Side-chain swaps in a minibinder against a Clostridium metal-sensing repressor

Target, a metal-sensing transcriptional repressor from Clostridium: MNEDNFHEKDLVIKKLYKILGHVRILENVCVQTNSNDKLSKKITIFKIALNDAGKIIIQYYIKYCMDEIIKEYNKEELLKFNNLIDKVLR

Starting minibinder, 69 residues: SETEQAIANMEELGAIDIGTSIRKGAPPELIESLRLYFEAKLRLLKLQLVVERRQAADASGIPPEEAAN

Predicted structure:
Amino acid sequence: MNEDNFHEKDLVIKKLYKILGHVRILENVCVQTNSNDKLSKKITIFKIALNDAGKIIIQYYIKYCMDEIIKEYNKEELLKFNNLIDKVLR
Amino acid sequence: SETEQAIANMEELGAIDIGTSIRKGAPPELIESLRLYFEAKLRLLKLQLVVERRQAADASGIPPEEAAN
């Protein structure tokens, strides 16, 4: 079976759960303190990690959807795809 | 602000993208990945907004607030 594809999907979901857990920790730190320098640095770290995860999600989305979007569907599906990519990479 | 606009965009378009993926019959793993991504991104952007507002208040000498929206 496609272990690399299966492992890659599990890895992304595990990474996203870890990022979400750290973000929840940062939410609690934000309530407890006004130390903006540490918060700002950690926010940047997890934005980068989240962007990396987003790139993998886009690659998976492309593998799943693009053949059908290009072959069977038209401009509307391509616009929806472009909008998703724009939001994920922002 | 750019952060406020990003938050509004995520709240509106995240739900649309996930709903579209469900209607297209996307794999459950893709749907879960999208859900987790948008939730984490939204929470992180809201934190960024709080920090930005605190930094602006510190520069002005006004007491910081967690949510100025």

The site is largely helical. The binder's second helix lies along nonpolar target residues, including L20, I43, L50 and I57, with charged ones such as K9, R24 and E27 nearby. The binder's first helix reaches target L84, and the connecting loop sits by target Y64. All structures and binding effects here are computed, and none was measured.

Each candidate makes one swap in the baseline, the best binder so far.

Q: Binder E29, early in the second helix, rests against target K9. What does E29A do?

A: The swap is predicted to be neutral, and the starting design remains the baseline. Alanine still touches target K9 and also meets Y60, which suggests that the acidic group is dispensable here.

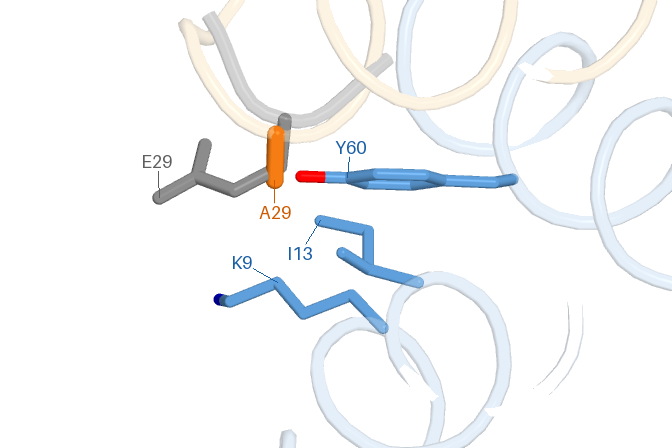
E29A beside target K9, I13 and Y60, with the old side chain in gray, the new one in orange and target residues in blue. Only one of the repeated predictions is pictured each time, with dashes for its possible hydrogen bonds; the text counts only contacts that most of the models share.

Q: Midway along the second helix, binder E39 touches target L20 and forms a salt bridge with R24. How does E39F fare?

A: Predicted binding is stronger, and this candidate becomes the baseline. Phenylalanine gives up the salt bridge and stays against target L20. A nonpolar partner for that leucine is probably worth more than the charge pair, whose members must shed water to meet.

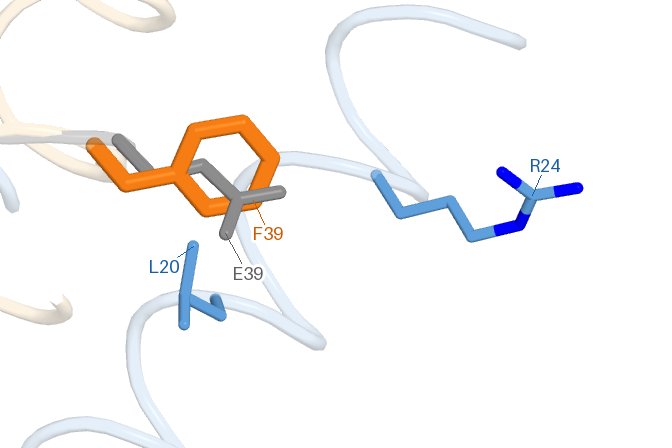
E39F with target L20 and R24.

Q: Binder Y37, on the same helix, lies against target L50, G54 and I57. What follows when Y37F removes its hydroxyl?

A: This is expected to enhance affinity, so the baseline now carries both E39F and Y37F. The ring keeps its partners and adds target V88, while the binder's first helix gains contacts with target L84 and V88. A plain ring may settle more easily into these nonpolar surroundings, where burying a hydroxyl can be costly.

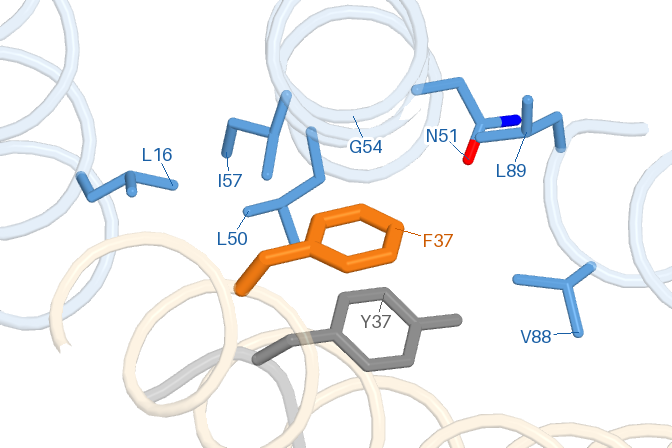
Y37F among target L50, G54, I57 and V88.

Q: Binder A40 points from the middle of the second helix toward target L20 and L50. What is the effect of A40T?

A: Predicted binding is about the same, and the baseline keeps alanine. Threonine touches both leucines and also target I19. It apparently fits, though the added contact brings no clear advantage.

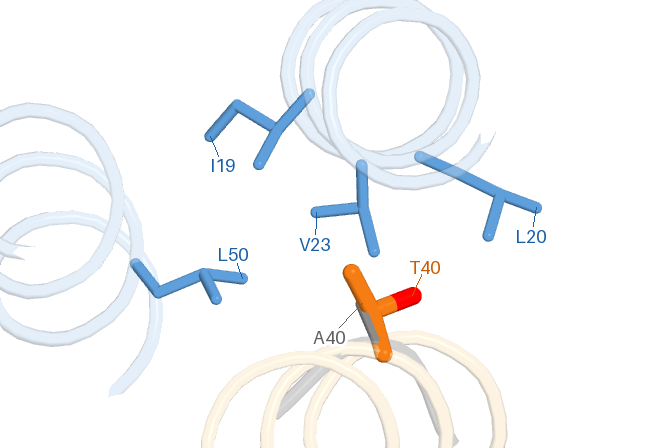
A40T near target I19, L20 and L50.

Q: Next along the helix, binder K41 touches target L50 and hydrogen bonds to N51 and the backbone of V88. What happens with K41H?

A: Predicted binding is far weaker, so lysine stays. Histidine retains the contact with target L50 but loses the hydrogen bonds, and the first helix loses contacts with target F81 and L84. The short ring probably cannot put a donor where lysine's long, flexible chain does.

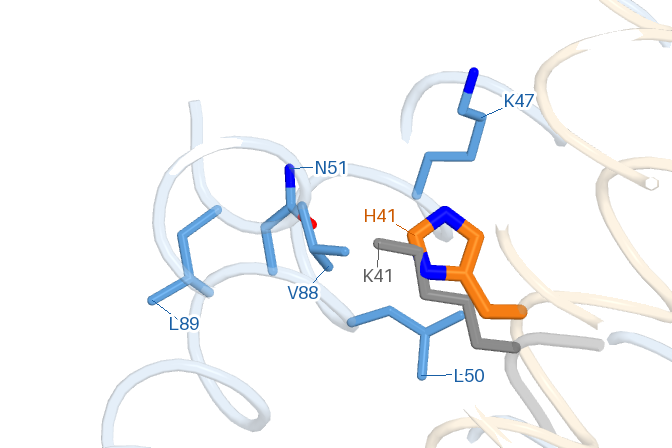
K41H with target L50, N51 and V88.

Q: Toward the far end of the second helix, binder Q55 leans on target N36. How does Q55Y compare?

A: The swap is expected to hurt binding and is set aside. Tyrosine still meets target N36 and adds hydrogen bonds to the side chain and backbone of D37, but first-helix contacts with target Y61, F81 and L84 drop away. Accommodating the ring may shift the binder at the expense of distant contacts.

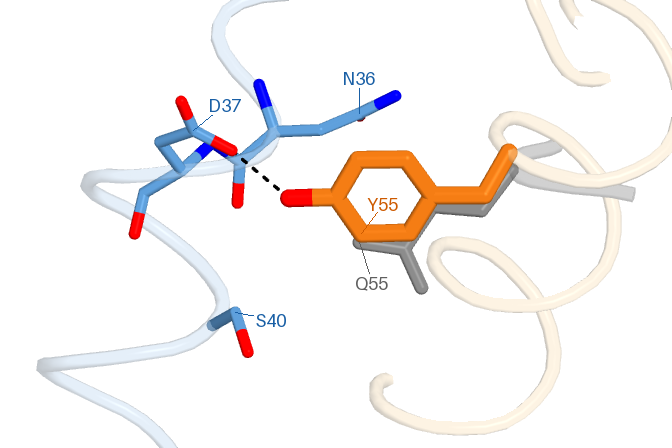
Q55Y beside target N36, D37 and S40.

Q: Binder L44, central in the second helix, nestles among target V23, I43, F46, K47 and L50. What does L44F do?

A: It is predicted to impair binding severely, and leucine is retained. Phenylalanine reaches target I19 but leaves K47, while binder Q48 and R54 lose their hydrogen bonds to target K47 and N34, respectively. The likely problem is shape, with the broad ring disturbing a pocket that suits leucine.

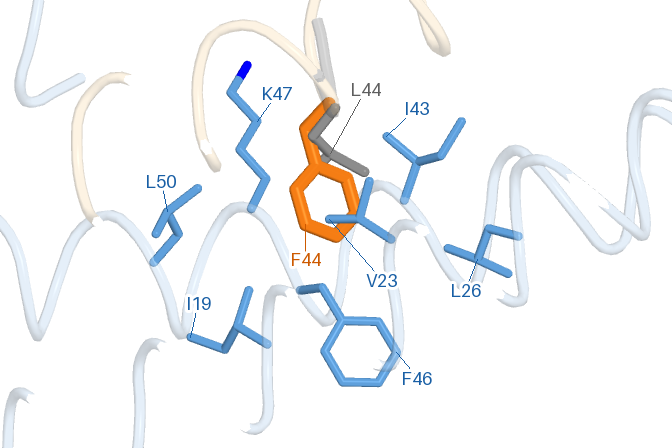
L44F among target I19, V23, I43, F46, K47 and L50.

Q: At the end of the first helix, binder K24 touches target C65 and makes a salt bridge with D67. What comes of K24V?

A: Little change in affinity is expected, and the baseline stands. Valine trades those partners for a contact with target E68. The salt bridge seems to contribute little overall, or the new contact makes up for it.

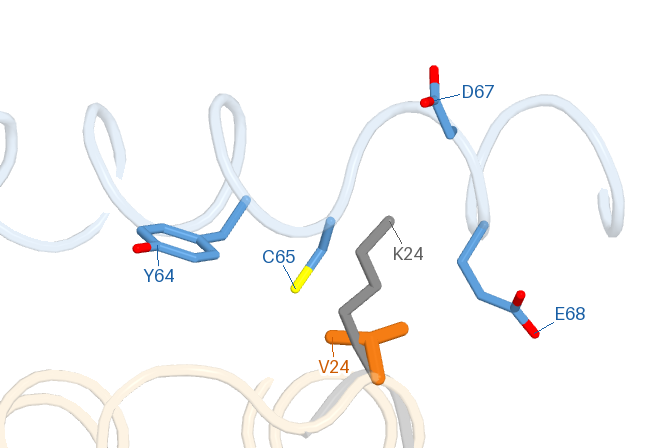
K24V near target C65, D67 and E68.

Q: Binder V51, late in the second helix, sits against target N36 and L39. What if V51A trims it?

A: The smaller residue is predicted to be neutral and is not carried forward. The side-chain packing disappears, and the binder backbone here hydrogen bonds to target N36. Valine's bulk therefore looks nonessential.

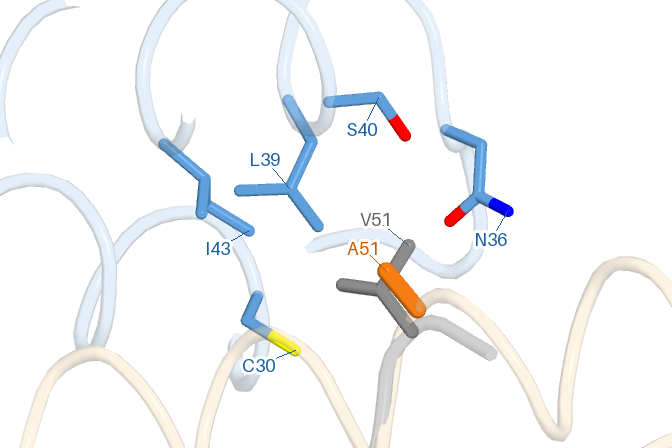
V51A with target N36 and L39.

Q: Binder L44 occupies the pocket formed by target V23, I43, F46, K47 and L50. How does L44I, a swap to its isomer, fare?

A: Predicted binding is weaker, leaving the baseline as it is. Isoleucine holds most of the pocket but misses target L50, and first-helix contacts with target F81 and L84 are lost. Both isoleucine and phenylalanine are nonpolar, so the preference for leucine probably reflects its particular branching and reach.

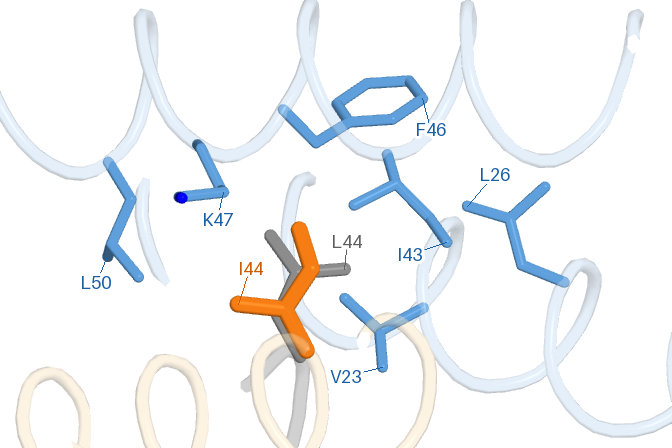
L44I among target V23, I43, F46, K47 and L50.

Q: Binder F39 rests on target L20. What is the effect of F39M?

A: Computed binding is essentially unchanged, and phenylalanine stays. Methionine covers the same target leucine. Taken with E39F, this suggests that the position calls for a sizeable nonpolar side chain, which need not be aromatic.

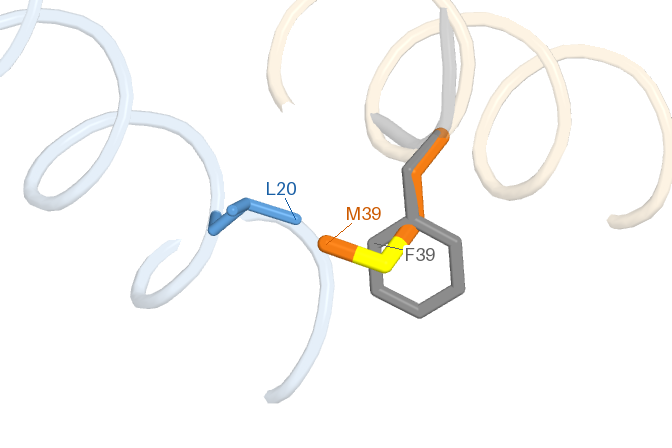
F39M beside target L20.

Q: Binder K41 runs past target L50 to hydrogen bond with N51 and the V88 backbone. What does K41T do?

A: The swap is expected to reduce affinity and is not kept. Threonine loses all of those interactions and touches target L89 instead. As with histidine, a polar group seems insufficient without the length to deliver it.

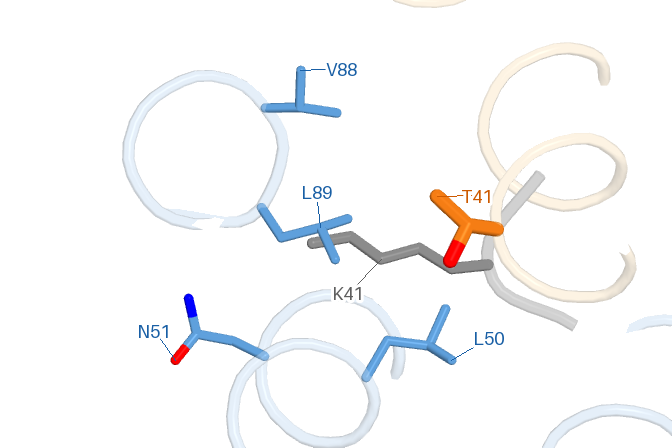
K41T with target L50, N51, V88 and L89.

Q: Binder A40 lies between target L20 and L50. How does A40V compare?

A: Valine is predicted to be deleterious, so alanine remains. The same leucines are contacted, but binder L13 loses touch with target I85 and V88. Extra bulk might nudge the binder, yet the similarly sized threonine is tolerated, and the contacts do not explain that difference.

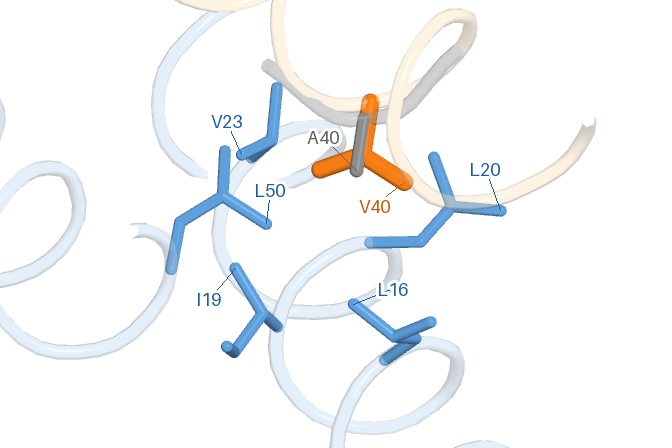
A40V near target L20 and L50.

Q: Early in the second helix, binder E32 touches target I13 and hydrogen bonds to Y17. What follows from the charge reversal E32K?

A: Weaker binding is predicted, and glutamate stays. Lysine preserves both interactions and also lies against target Y17, while binder S21 and L34 part from target Y61. The local contacts offer no clear cause, although a positive charge may be less welcome near the target helix that carries K9.

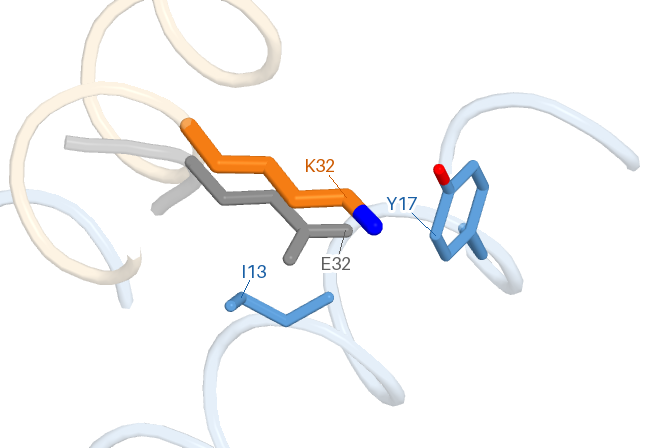
E32K beside target I13 and Y17.

Q: In the current baseline, binder E29 contacts target F6 and K9. What happens with E29K?

A: This candidate is expected to have lower affinity and is dropped. Lysine touches target K9, D10 and I13 and forms a salt bridge with D10, but it leaves F6, and the first helix's contacts rearrange. Given the earlier tolerance of alanine, the cost more likely comes from adding a long, positive side chain beside target K9 than from removing the acid.

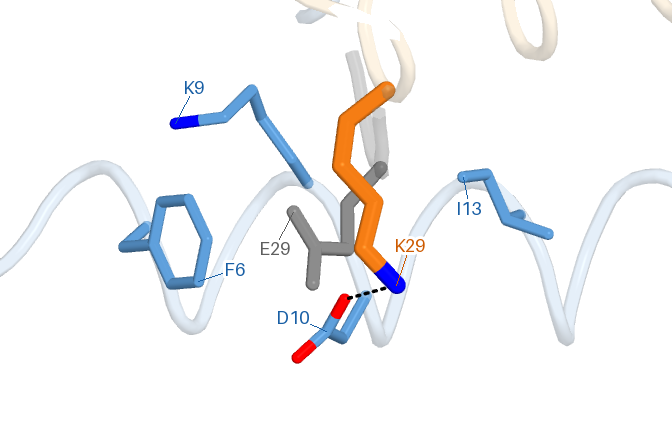
E29K with target F6, K9, D10 and I13.

Q: Binder S33, a small residue early in the second helix, meets target I57. How does S33H fare?

A: It is predicted to impair binding, and serine is retained. Histidine adds contacts with target K9 and I13, but binder D17 loses its hydrogen bond to target Y61, and binder K24 its salt bridge to target D67. The ring may act as a wedge where the proteins approach closely.

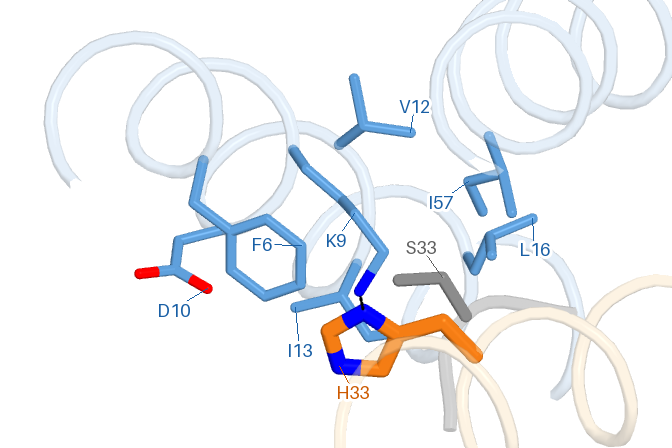
S33H among target K9, I13 and I57.

Q: Binder V51 touches target N36 and L39. What if V51W enlarges it?

A: Predicted binding holds about level, and the baseline keeps valine. Tryptophan retains both partners and reaches target C30, while binder R54 loses hydrogen bonds to target N34 and N36. Gains and losses may cancel, and with alanine also tolerated, this position appears indifferent to size.

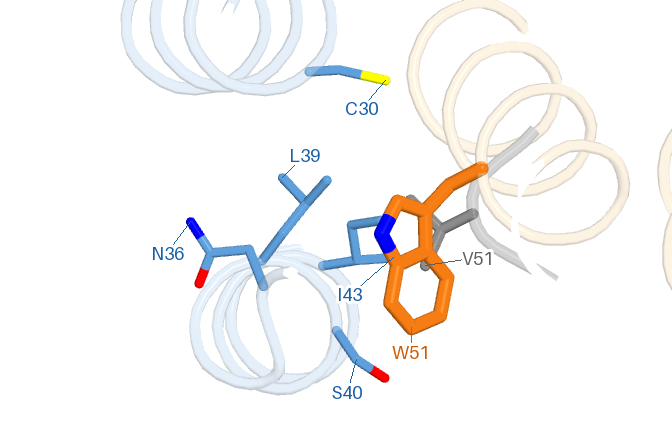
V51W near target C30, N36 and L39.

Q: Binder A26 lies in the loop between the helices and has no consistent target contact in the baseline. What does A26E do?

A: The swap is expected to reduce affinity sharply and is not kept. Glutamate only grazes target Y61, Y64 and C65, and first-helix contacts with target F81 and I85 disappear. Such light local contact does not account for so large an effect. One possibility is that an unpaired charge disturbs the loop and the placement of the first helix.

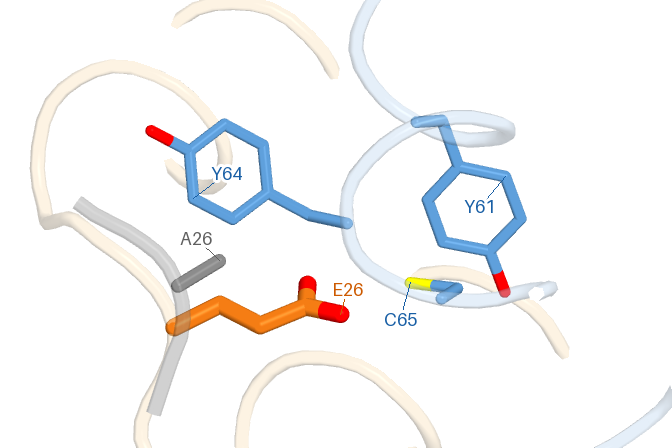
A26E beside target Y61, Y64 and C65.

The best design overall carries E39F and Y37F, and its predicted binding is far stronger than that of the start. Its interface is modelled with confidence.

Final sequence: SETEQAIANMEELGAIDIGTSIRKGAPPELIESLRLFFFAKLRLLKLQLVVERRQAADASGIPPEEAAN

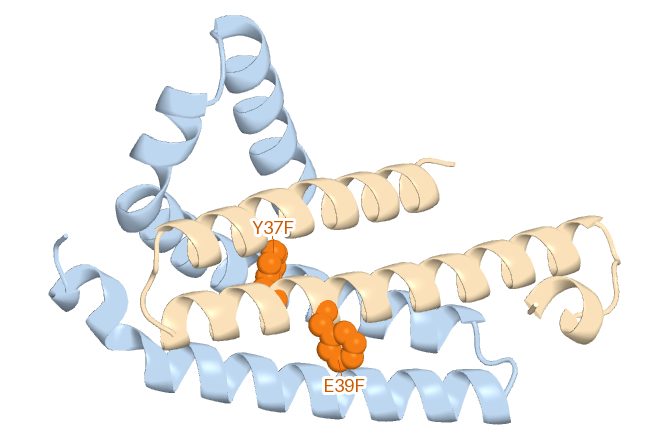
The whole final complex, with the target in pale blue, the binder in pale orange and the changed binder side chains F37 and F39 as orange spheres.

Against this target, the predictions favor a closely fitted nonpolar face on the binder's second helix. Position 37 prefers phenylalanine to tyrosine against target L50, G54, I57 and V88. Position 39 takes phenylalanine or methionine over target L20, and position 44 prefers leucine in the pocket around target V23, I43 and F46. Beside that face, binder K41 supplies a long donor for target N51 and the V88 backbone. The first helix adds to the modelled interface around target Y61, F81 and L84, and many candidates with weaker predicted binding lose contacts there.

The predictions also favor small residues at several binder positions: alanine at 26, serine at 33, and alanine or threonine at 40. Positions 24 and 51 accept the swaps tried, and 29 accepts alanine. The largest predicted penalties come from histidine at 41, phenylalanine at 44 and glutamate at 26. Also disfavored are lysine at 29 or 32, histidine at 33, valine at 40, threonine at 41, isoleucine at 44 and tyrosine at 55. Several of these make attractive new contacts, so a local gain is best weighed against what the rest of the interface gives up.